The starting design is an 82-residue minibinder that lays its second and third helices against a helix and neighbouring strands of its target, a peptidase M41 domain-containing protein from Burkholderia aenigmatica.

Target: MDYHSEEQIAARELRVAAYHEAGHKAICERFGGTGDAVVWRNRRRAPDEAAWLGQFRMRVCPQAMHVAWSASGFQVEPLPLNWNVLFGMAGLVAEEILSGDTDDDAEVVTYNLYVRISTGQASKSDLAEMGIRDINDFELDNEVVGEGVRLLREVWATVEREAERLIAAAARE

Starting design: KTIIRITKDTSIDDLIKEFKELLAEAEDPKEKRTFEMLIGIAEGEKAKGNEKLSPEAFYSVEVLGDVLEYYFPELLEWYFED

The two are predicted to dock like this:
Amino acid sequence: MDYHSEEQIAARELRVAAYHEAGHKAICERFGGTGDAVVWRNRRRAPDEAAWLGQFRMRVCPQAMHVAWSASGFQVEPLPLNWNVLFGMAGLVAEEILSGDTDDDAEVVTYNLYVRISTGQASKSDLAEMGIRDINDFELDNEVVGEGVRLLREVWATVEREAERLIAAAARE
Amino acid sequence: KTIIRITKDTSIDDLIKEFKELLAEAEDPKEKRTFEMLIGIAEGEKAKGNEKLSPEAFYSVEVLGDVLEYYFPELLEWYFED
Repeated sequence: MDYHSEEQIAARELRVAAYHEAGHKAICERFGGTGDAVVWRNRRRAPDEAAWLGQFRMRVCPQAMHVAWSASGFQVEPLPLNWNVLFGMAGLVAEEILSGDTDDDAEVVTYNLYVRISTGQASKSDLAEMGIRDINDFELDNEVVGEGVRLLREVWATVEREAERLIAAAARE
Repeated sequence: KTIIRITKDTSIDDLIKEFKELLAEAEDPKEKRTFEMLIGIAEGEKAKGNEKLSPEAFYSVEVLGDVLEYYFPELLEWYFED
């Protein structure tokens, strides 16, 4: 048992929370939306709760932005029909990439996401975006998860930059 | 700071004029592009024969106004009817 790692555990949890929310932000922006990522200390922490919490607060959703772009006469890349599913999983997929344990293997990432979702580790808002109504009765498509991994790798420099900004902001308190 | 007021009764000609003035003063490329989009929406409505924004166009202007406030909160403040 590592009694001296409580500060290290909290720092790791901050990093995980930051990458989770930066993943949401980067994918939201990849699809044309805007929003704010935030992380904060979990000051009223129950046993087994993380030391750090996060949220992505979408301001302009990708669909609304695409409607406005179409009305303006601008030529834009079509919004994928499953953009909300890709956005909803982005936080968890960013955590899987950050772990370095999956080699970005879609089947491994899908299994890990399934375990995490079925054990209650996904937020209600993320579940809603993924179309998951019952964590005891859902499916994950390997091809969709693999697309999520590919998209996050495409924008990974942006994810890293945003996550490090969140970590630095948290250190200043 | 520029205060922009848009209501359902605002004329399209007034919107085009105001957006063009704001575009001429804009310095940031994102700001410029967004006013160009706003002008495009208003000119599209005028080409349809409208004197005031349709509900759909009004919503799109609202969306782009939110984008401007997000990126340039120190420079712009938008007021929409309601």

On binder helix 2, R33, M37 and I41 cover a patch formed by target W69, A71, S72 and F74. On helix 3, Y59, S60, V63 and L64 sit over target A64, M65 and A68, while binder V67 meets target V60 and M65. Binder Y70 and Y71 reach the strands around target T34. All structures and binding effects described here come from computer prediction, not from experiments.

## Mutant 1

I41H+S60M+V63M+Y70W is predicted to be harmful relative to the starting design, which remains the current lead. Binder Y70 originally rests against target T34, G35 and R59, hydrogen bonding to D36 and the G35 backbone. Tryptophan lacks the hydroxyl likely to make those bonds, but the mutant cannot be placed reliably, and any of the substitutions could be responsible.

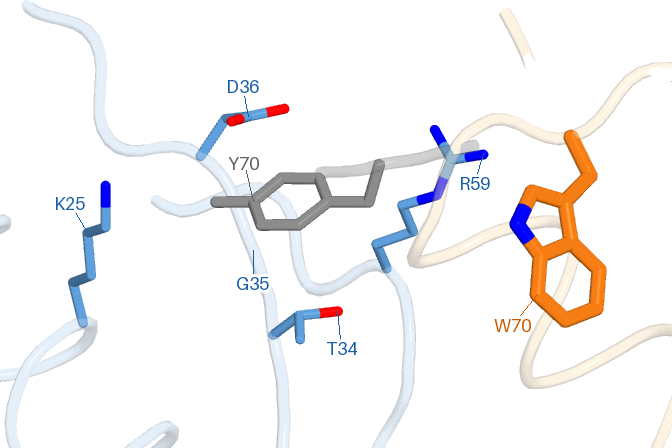
Y70W overlaid on the lead's pose near target K25, T34, G35, D36 and R59, with the old side chain gray, the new one orange and target residues blue. The close-ups each come from a single predicted structure, whose polar contacts are dashed; some don't hold up in repeat predictions, and the text doesn't count them.

## Mutant 2

With Y70R alone, predicted affinity decreases. No dependable binding arrangement emerges, suggesting that flexible, charged arginine cannot replace the tyrosine's ring and hydroxyl, particularly beside the positive target R59.

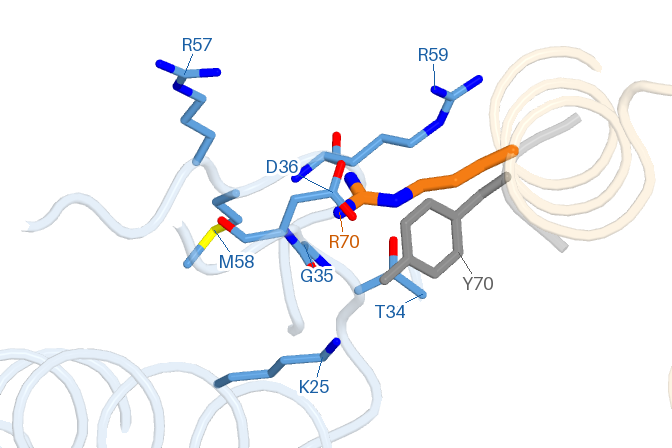
Y70R overlaid on the lead's pose near target T34, G35, D36 and R59.

## Mutant 3

The predicted effect of M37Q+Y59N+E69I+Y70F is negative. In the lead, binder M37 lies against target W69, S72 and F74, and binder Y59 against target A64. Polar amides may suit these surfaces poorly, and F70 has no hydroxyl, but the mutant's placement is uncertain and the causes cannot be separated.

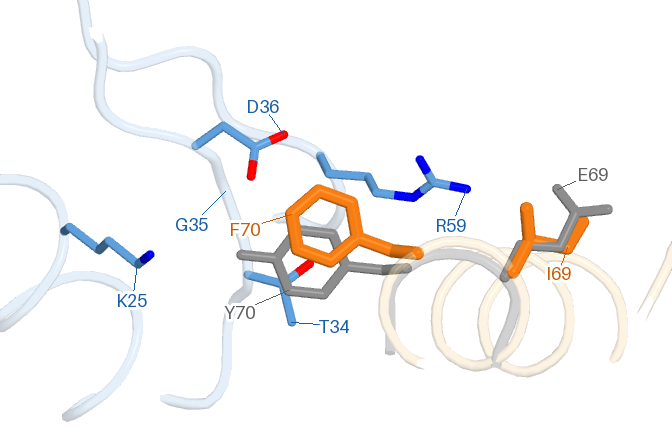
Y70F and E69I overlaid on the lead's pose near target T34, G35, D36 and R59.

## Mutant 4

Y59F is predicted to be harmless, with no gain, and is not kept. Either ring contacts target A64, so the hydroxyl appears dispensable against this small nonpolar side chain.

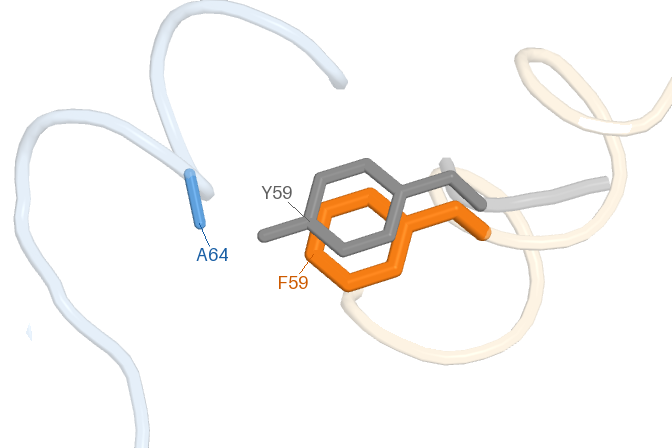
Y59F beside target A64.

## Mutant 5

G40I lowers predicted affinity. Binder G40 only grazes target A71 and S72, and with isoleucine the complex becomes uncertain. A branched, nonpolar side chain may fit badly so near the target's serine and backbone.

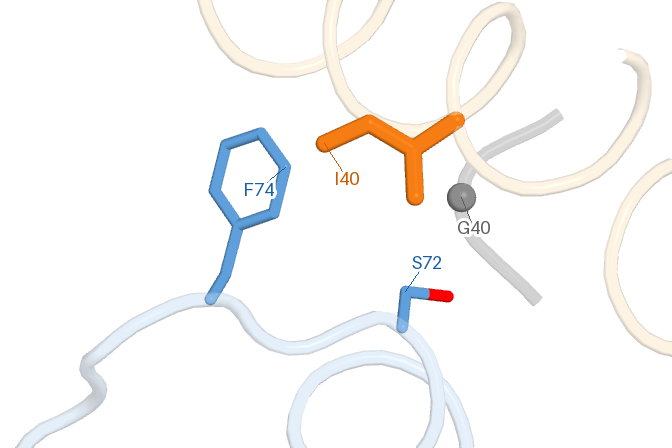
G40I beside target S72 and F74.

## Mutant 6

Y71R leaves predicted affinity about the same, and the lead stands. The tyrosine's contact with target T34 disappears and arginine finds no lasting partner, so that contact seems nonessential.

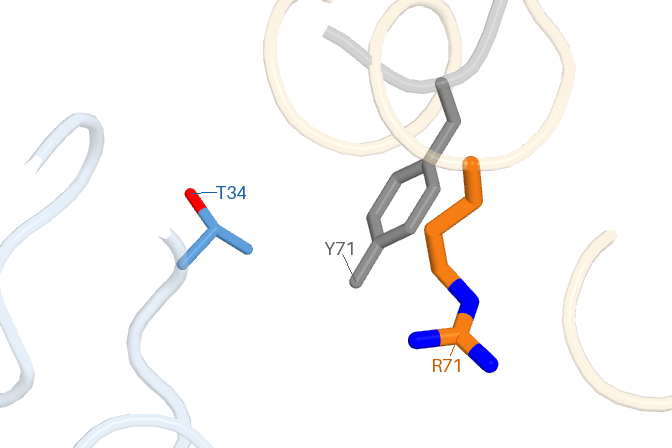
Y71R beside target T34.

## Mutant 7

The predicted effect of E69Y is neutral, and it is not adopted. Neither side chain engages the target consistently, which probably explains the tolerance.

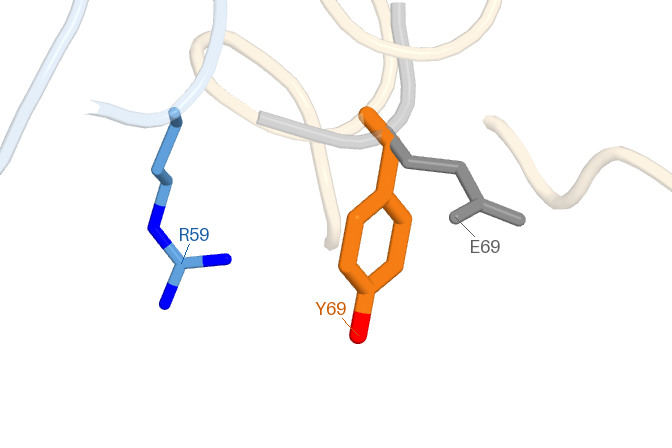
E69Y near target R59.

## Mutant 8

Y71A is predicted to be harmful. The binder no longer has a well-defined placement. Losing the contact with target T34 cannot alone explain this, since arginine loses it too; perhaps a long side chain supports the local structure in a way alanine cannot.

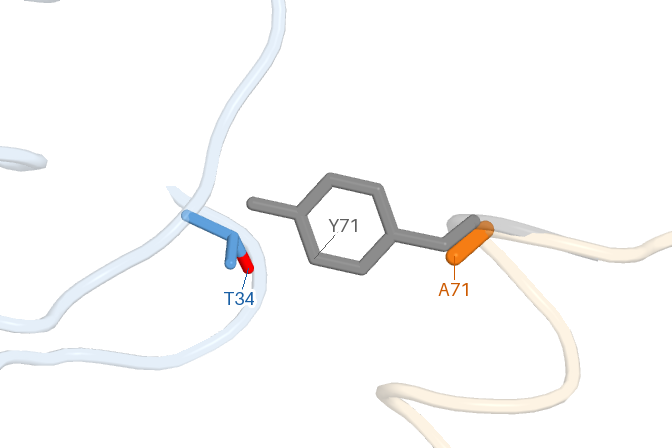
Y71A overlaid on the lead's pose beside target T34.

## Mutant 9

With S60A, predicted affinity increases, and this mutant becomes the current lead. Alanine keeps serine's contact with target A68, while binder Y59 gains one with target V67. A methyl group plausibly suits this nonpolar spot better than a hydroxyl-bearing side chain, and alanine also favors helix formation.

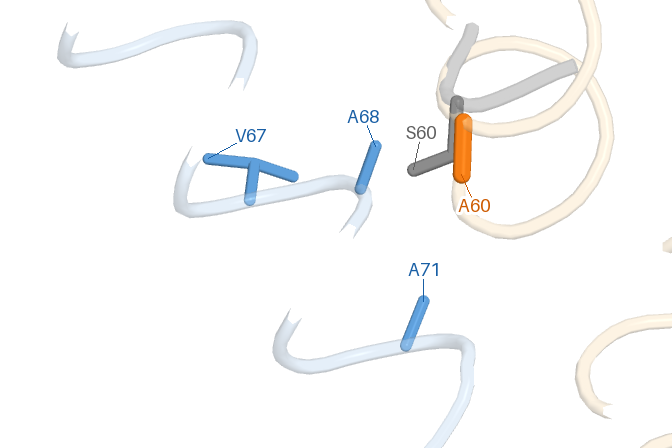
S60A beside target V67, A68 and A71.

## Mutant 10

M37L+D66G+E69D+Y70I has a strongly negative predicted effect. Binder D66 and E69 only brush target V60 and R59, respectively, whereas binder M37 and Y70 are well seated. No trustworthy complex results. Losing the aromatic ring or loosening helix 3 with glycine could each contribute.

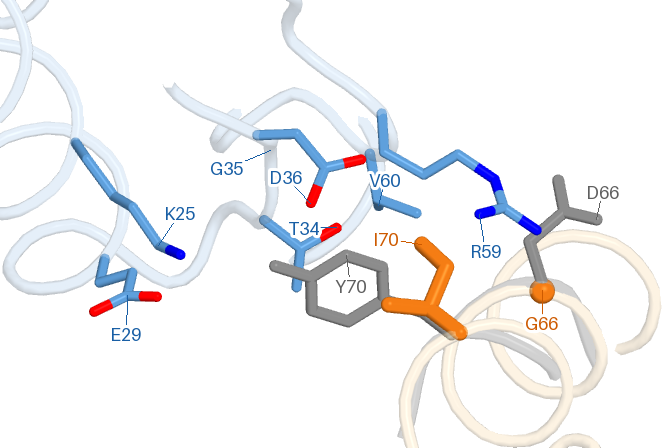
Y70I and D66G overlaid on the lead's pose near target T34, G35, R59 and V60.

## Mutant 11

Predicted affinity decreases sharply with I41S. Binder I41 presses against target A71 and S72, and without it the binding arrangement is unresolved. Small, polar serine probably cannot supply the same hydrophobic cover.

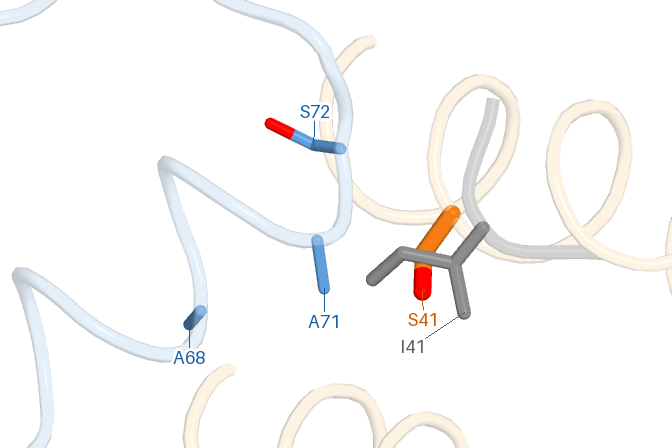
I41S beside target A68, A71 and S72.

## Mutant 12

G40N is predicted to be helpful and joins S60A in the current lead. Where glycine hardly reached the target, asparagine rests on target S72 and hydrogen bonds to its backbone. Set beside G40I, this suggests that the position rewards a suitable polar group rather than bulk alone.

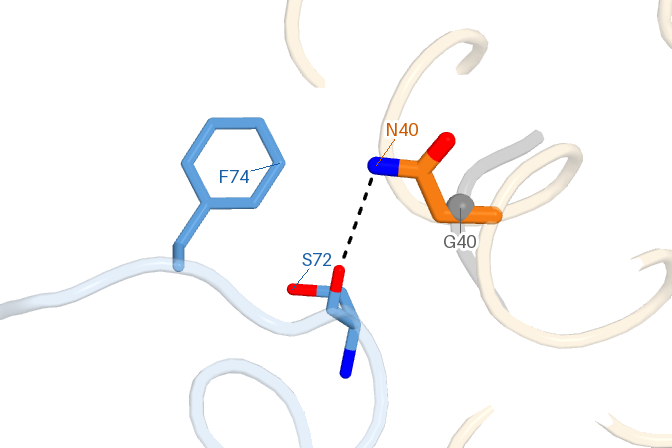
G40N beside target S72 and F74.

## Mutant 13

The predicted effect of T10S+R33L+Y59F+L76F is positive, and all four substitutions enter the current lead. Binder L33 retains arginine's contact with target F74, offering the ring a purely nonpolar partner. Binder F59 touches target A64 and V67, where the previous lead's tyrosine holds only the latter.

Binder positions 10 and 76 make no persistent target contact before or after. Y59F was neutral alone in an earlier background, and no single substitution can take the credit here.

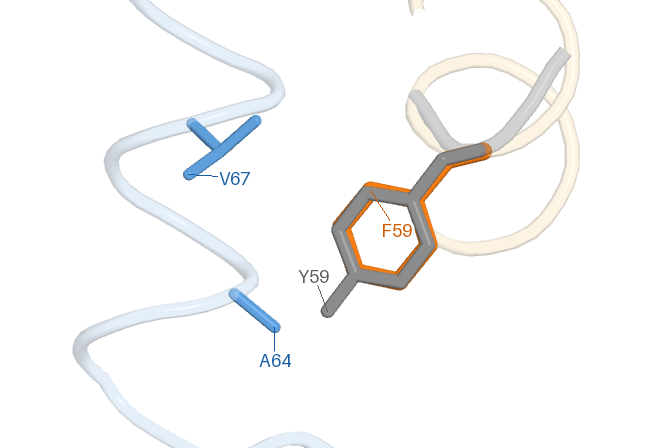
Y59F beside target A64 and V67.

## Mutant 14

I41H is predicted to be very harmful. Isoleucine's fit against target A71 and S72 gives way to an uncertain complex. Since both small serine and larger histidine fare badly, aliphatic character and shape seem to matter more than size.

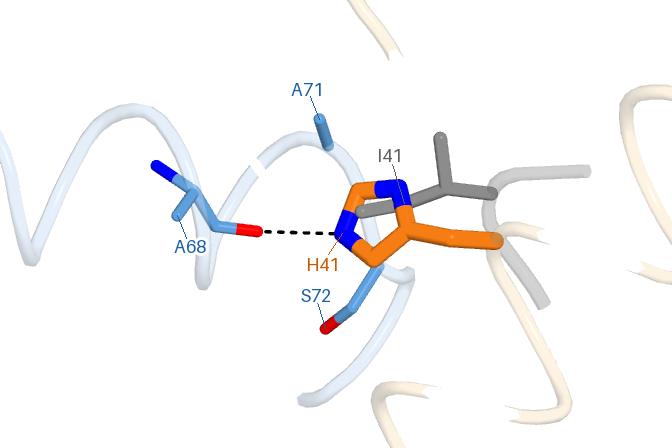
I41H beside target A68, A71 and S72.

## Mutant 15

With L33F+N40S+A60G+V63I, predicted affinity decreases greatly. The substitutions alter the lead's partners for target F74, S72 and A68, along with binder V63, which spans target A64, M65 and A68. Serine may be too short for asparagine's hydrogen bond, and glycine removes a packing methyl group, but without a reliable pose these remain guesses.

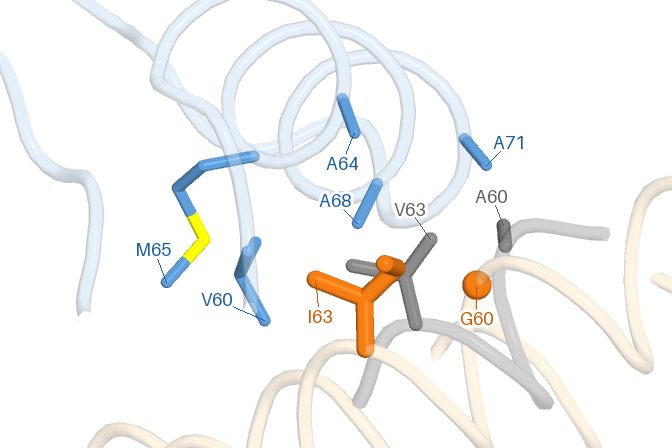
V63I and A60G near target V60, A64, M65, A68 and A71.

## Mutant 16

The predicted effect of I41V+A60F+L64P+Y70W is strongly negative. Binder A60 and L64 both meet target A68 in the lead, and the leucine also meets target M65. The mutant has no convincing placement. Proline could break helix 3 and phenylalanine could crowd the interface, though neither is tested alone.

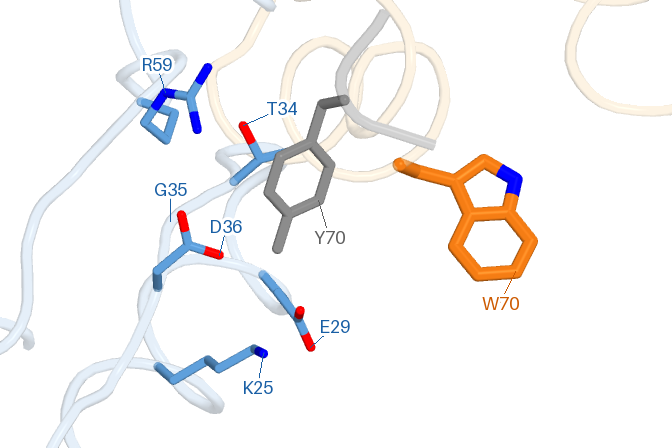
Y70W overlaid on the lead's pose near target E29, T34, G35, D36 and R59.

## Mutant 17

A60I causes a large decrease in predicted affinity. Isoleucine still contacts target A68, but binder F59 loses target V67, and binder V63 loses target A64 and M65. A new hydrogen bond from binder Y70 to target E29 does not compensate. The larger side chain seems to wedge the helices apart, keeping its own contact at its neighbours' expense.

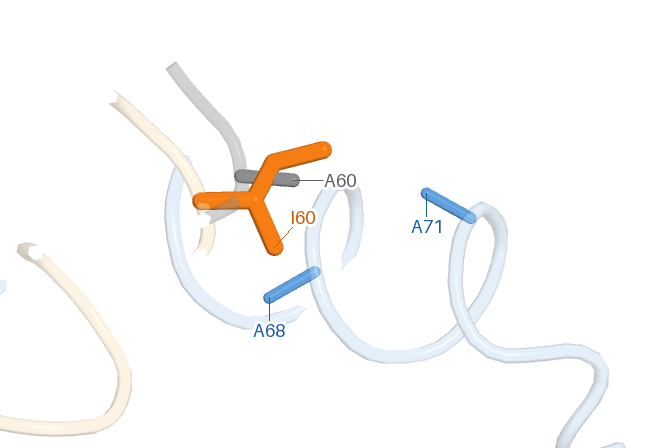
A60I beside target A68 and A71.

## The resulting design

The best design is mutant 13, which carries T10S+R33L+G40N+Y59F+S60A+L76F. It is predicted to bind far better than the starting design, and its interface is modelled with confidence.

Final design: KTIIRITKDSSIDDLIKEFKELLAEAEDPKEKLTFEMLINIAEGEKAKGNEKLSPEAFFAVEVLGDVLEYYFPELFEWYFED

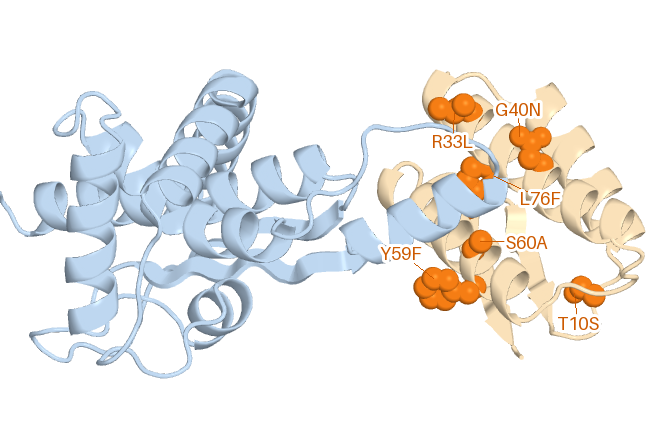
The whole final complex, with the target pale blue, the binder pale orange and side chains that differ from the start as orange spheres.

## What this target wants

The predictions favor a close-fitting nonpolar face with hydrogen bonds to the target backbone at either end. On binder helix 2, that means aliphatic I41 against target A71 and S72, and N40 bonding to target S72. Binder L33 and M37 cover target F74, although their individual contributions are not isolated.

On helix 3, the predictions favor small A60 opposite target A68, flanked by an aromatic residue at binder position 59 and the binder's hydrophobic V63, L64 and V67. Binder Y70 supplies ring packing and a hydrogen bond to target G35, and every mutant replacing it fares worse. Binder position 69 tolerates tyrosine, and position 71 tolerates arginine.

The substitutions to avoid, by these predictions, are polar residues at binder position 41, isoleucine at 40 or 60, arginine at 70 and alanine at 71. Glycine or proline within helix 3 also looks risky, though that evidence comes only from combined substitutions.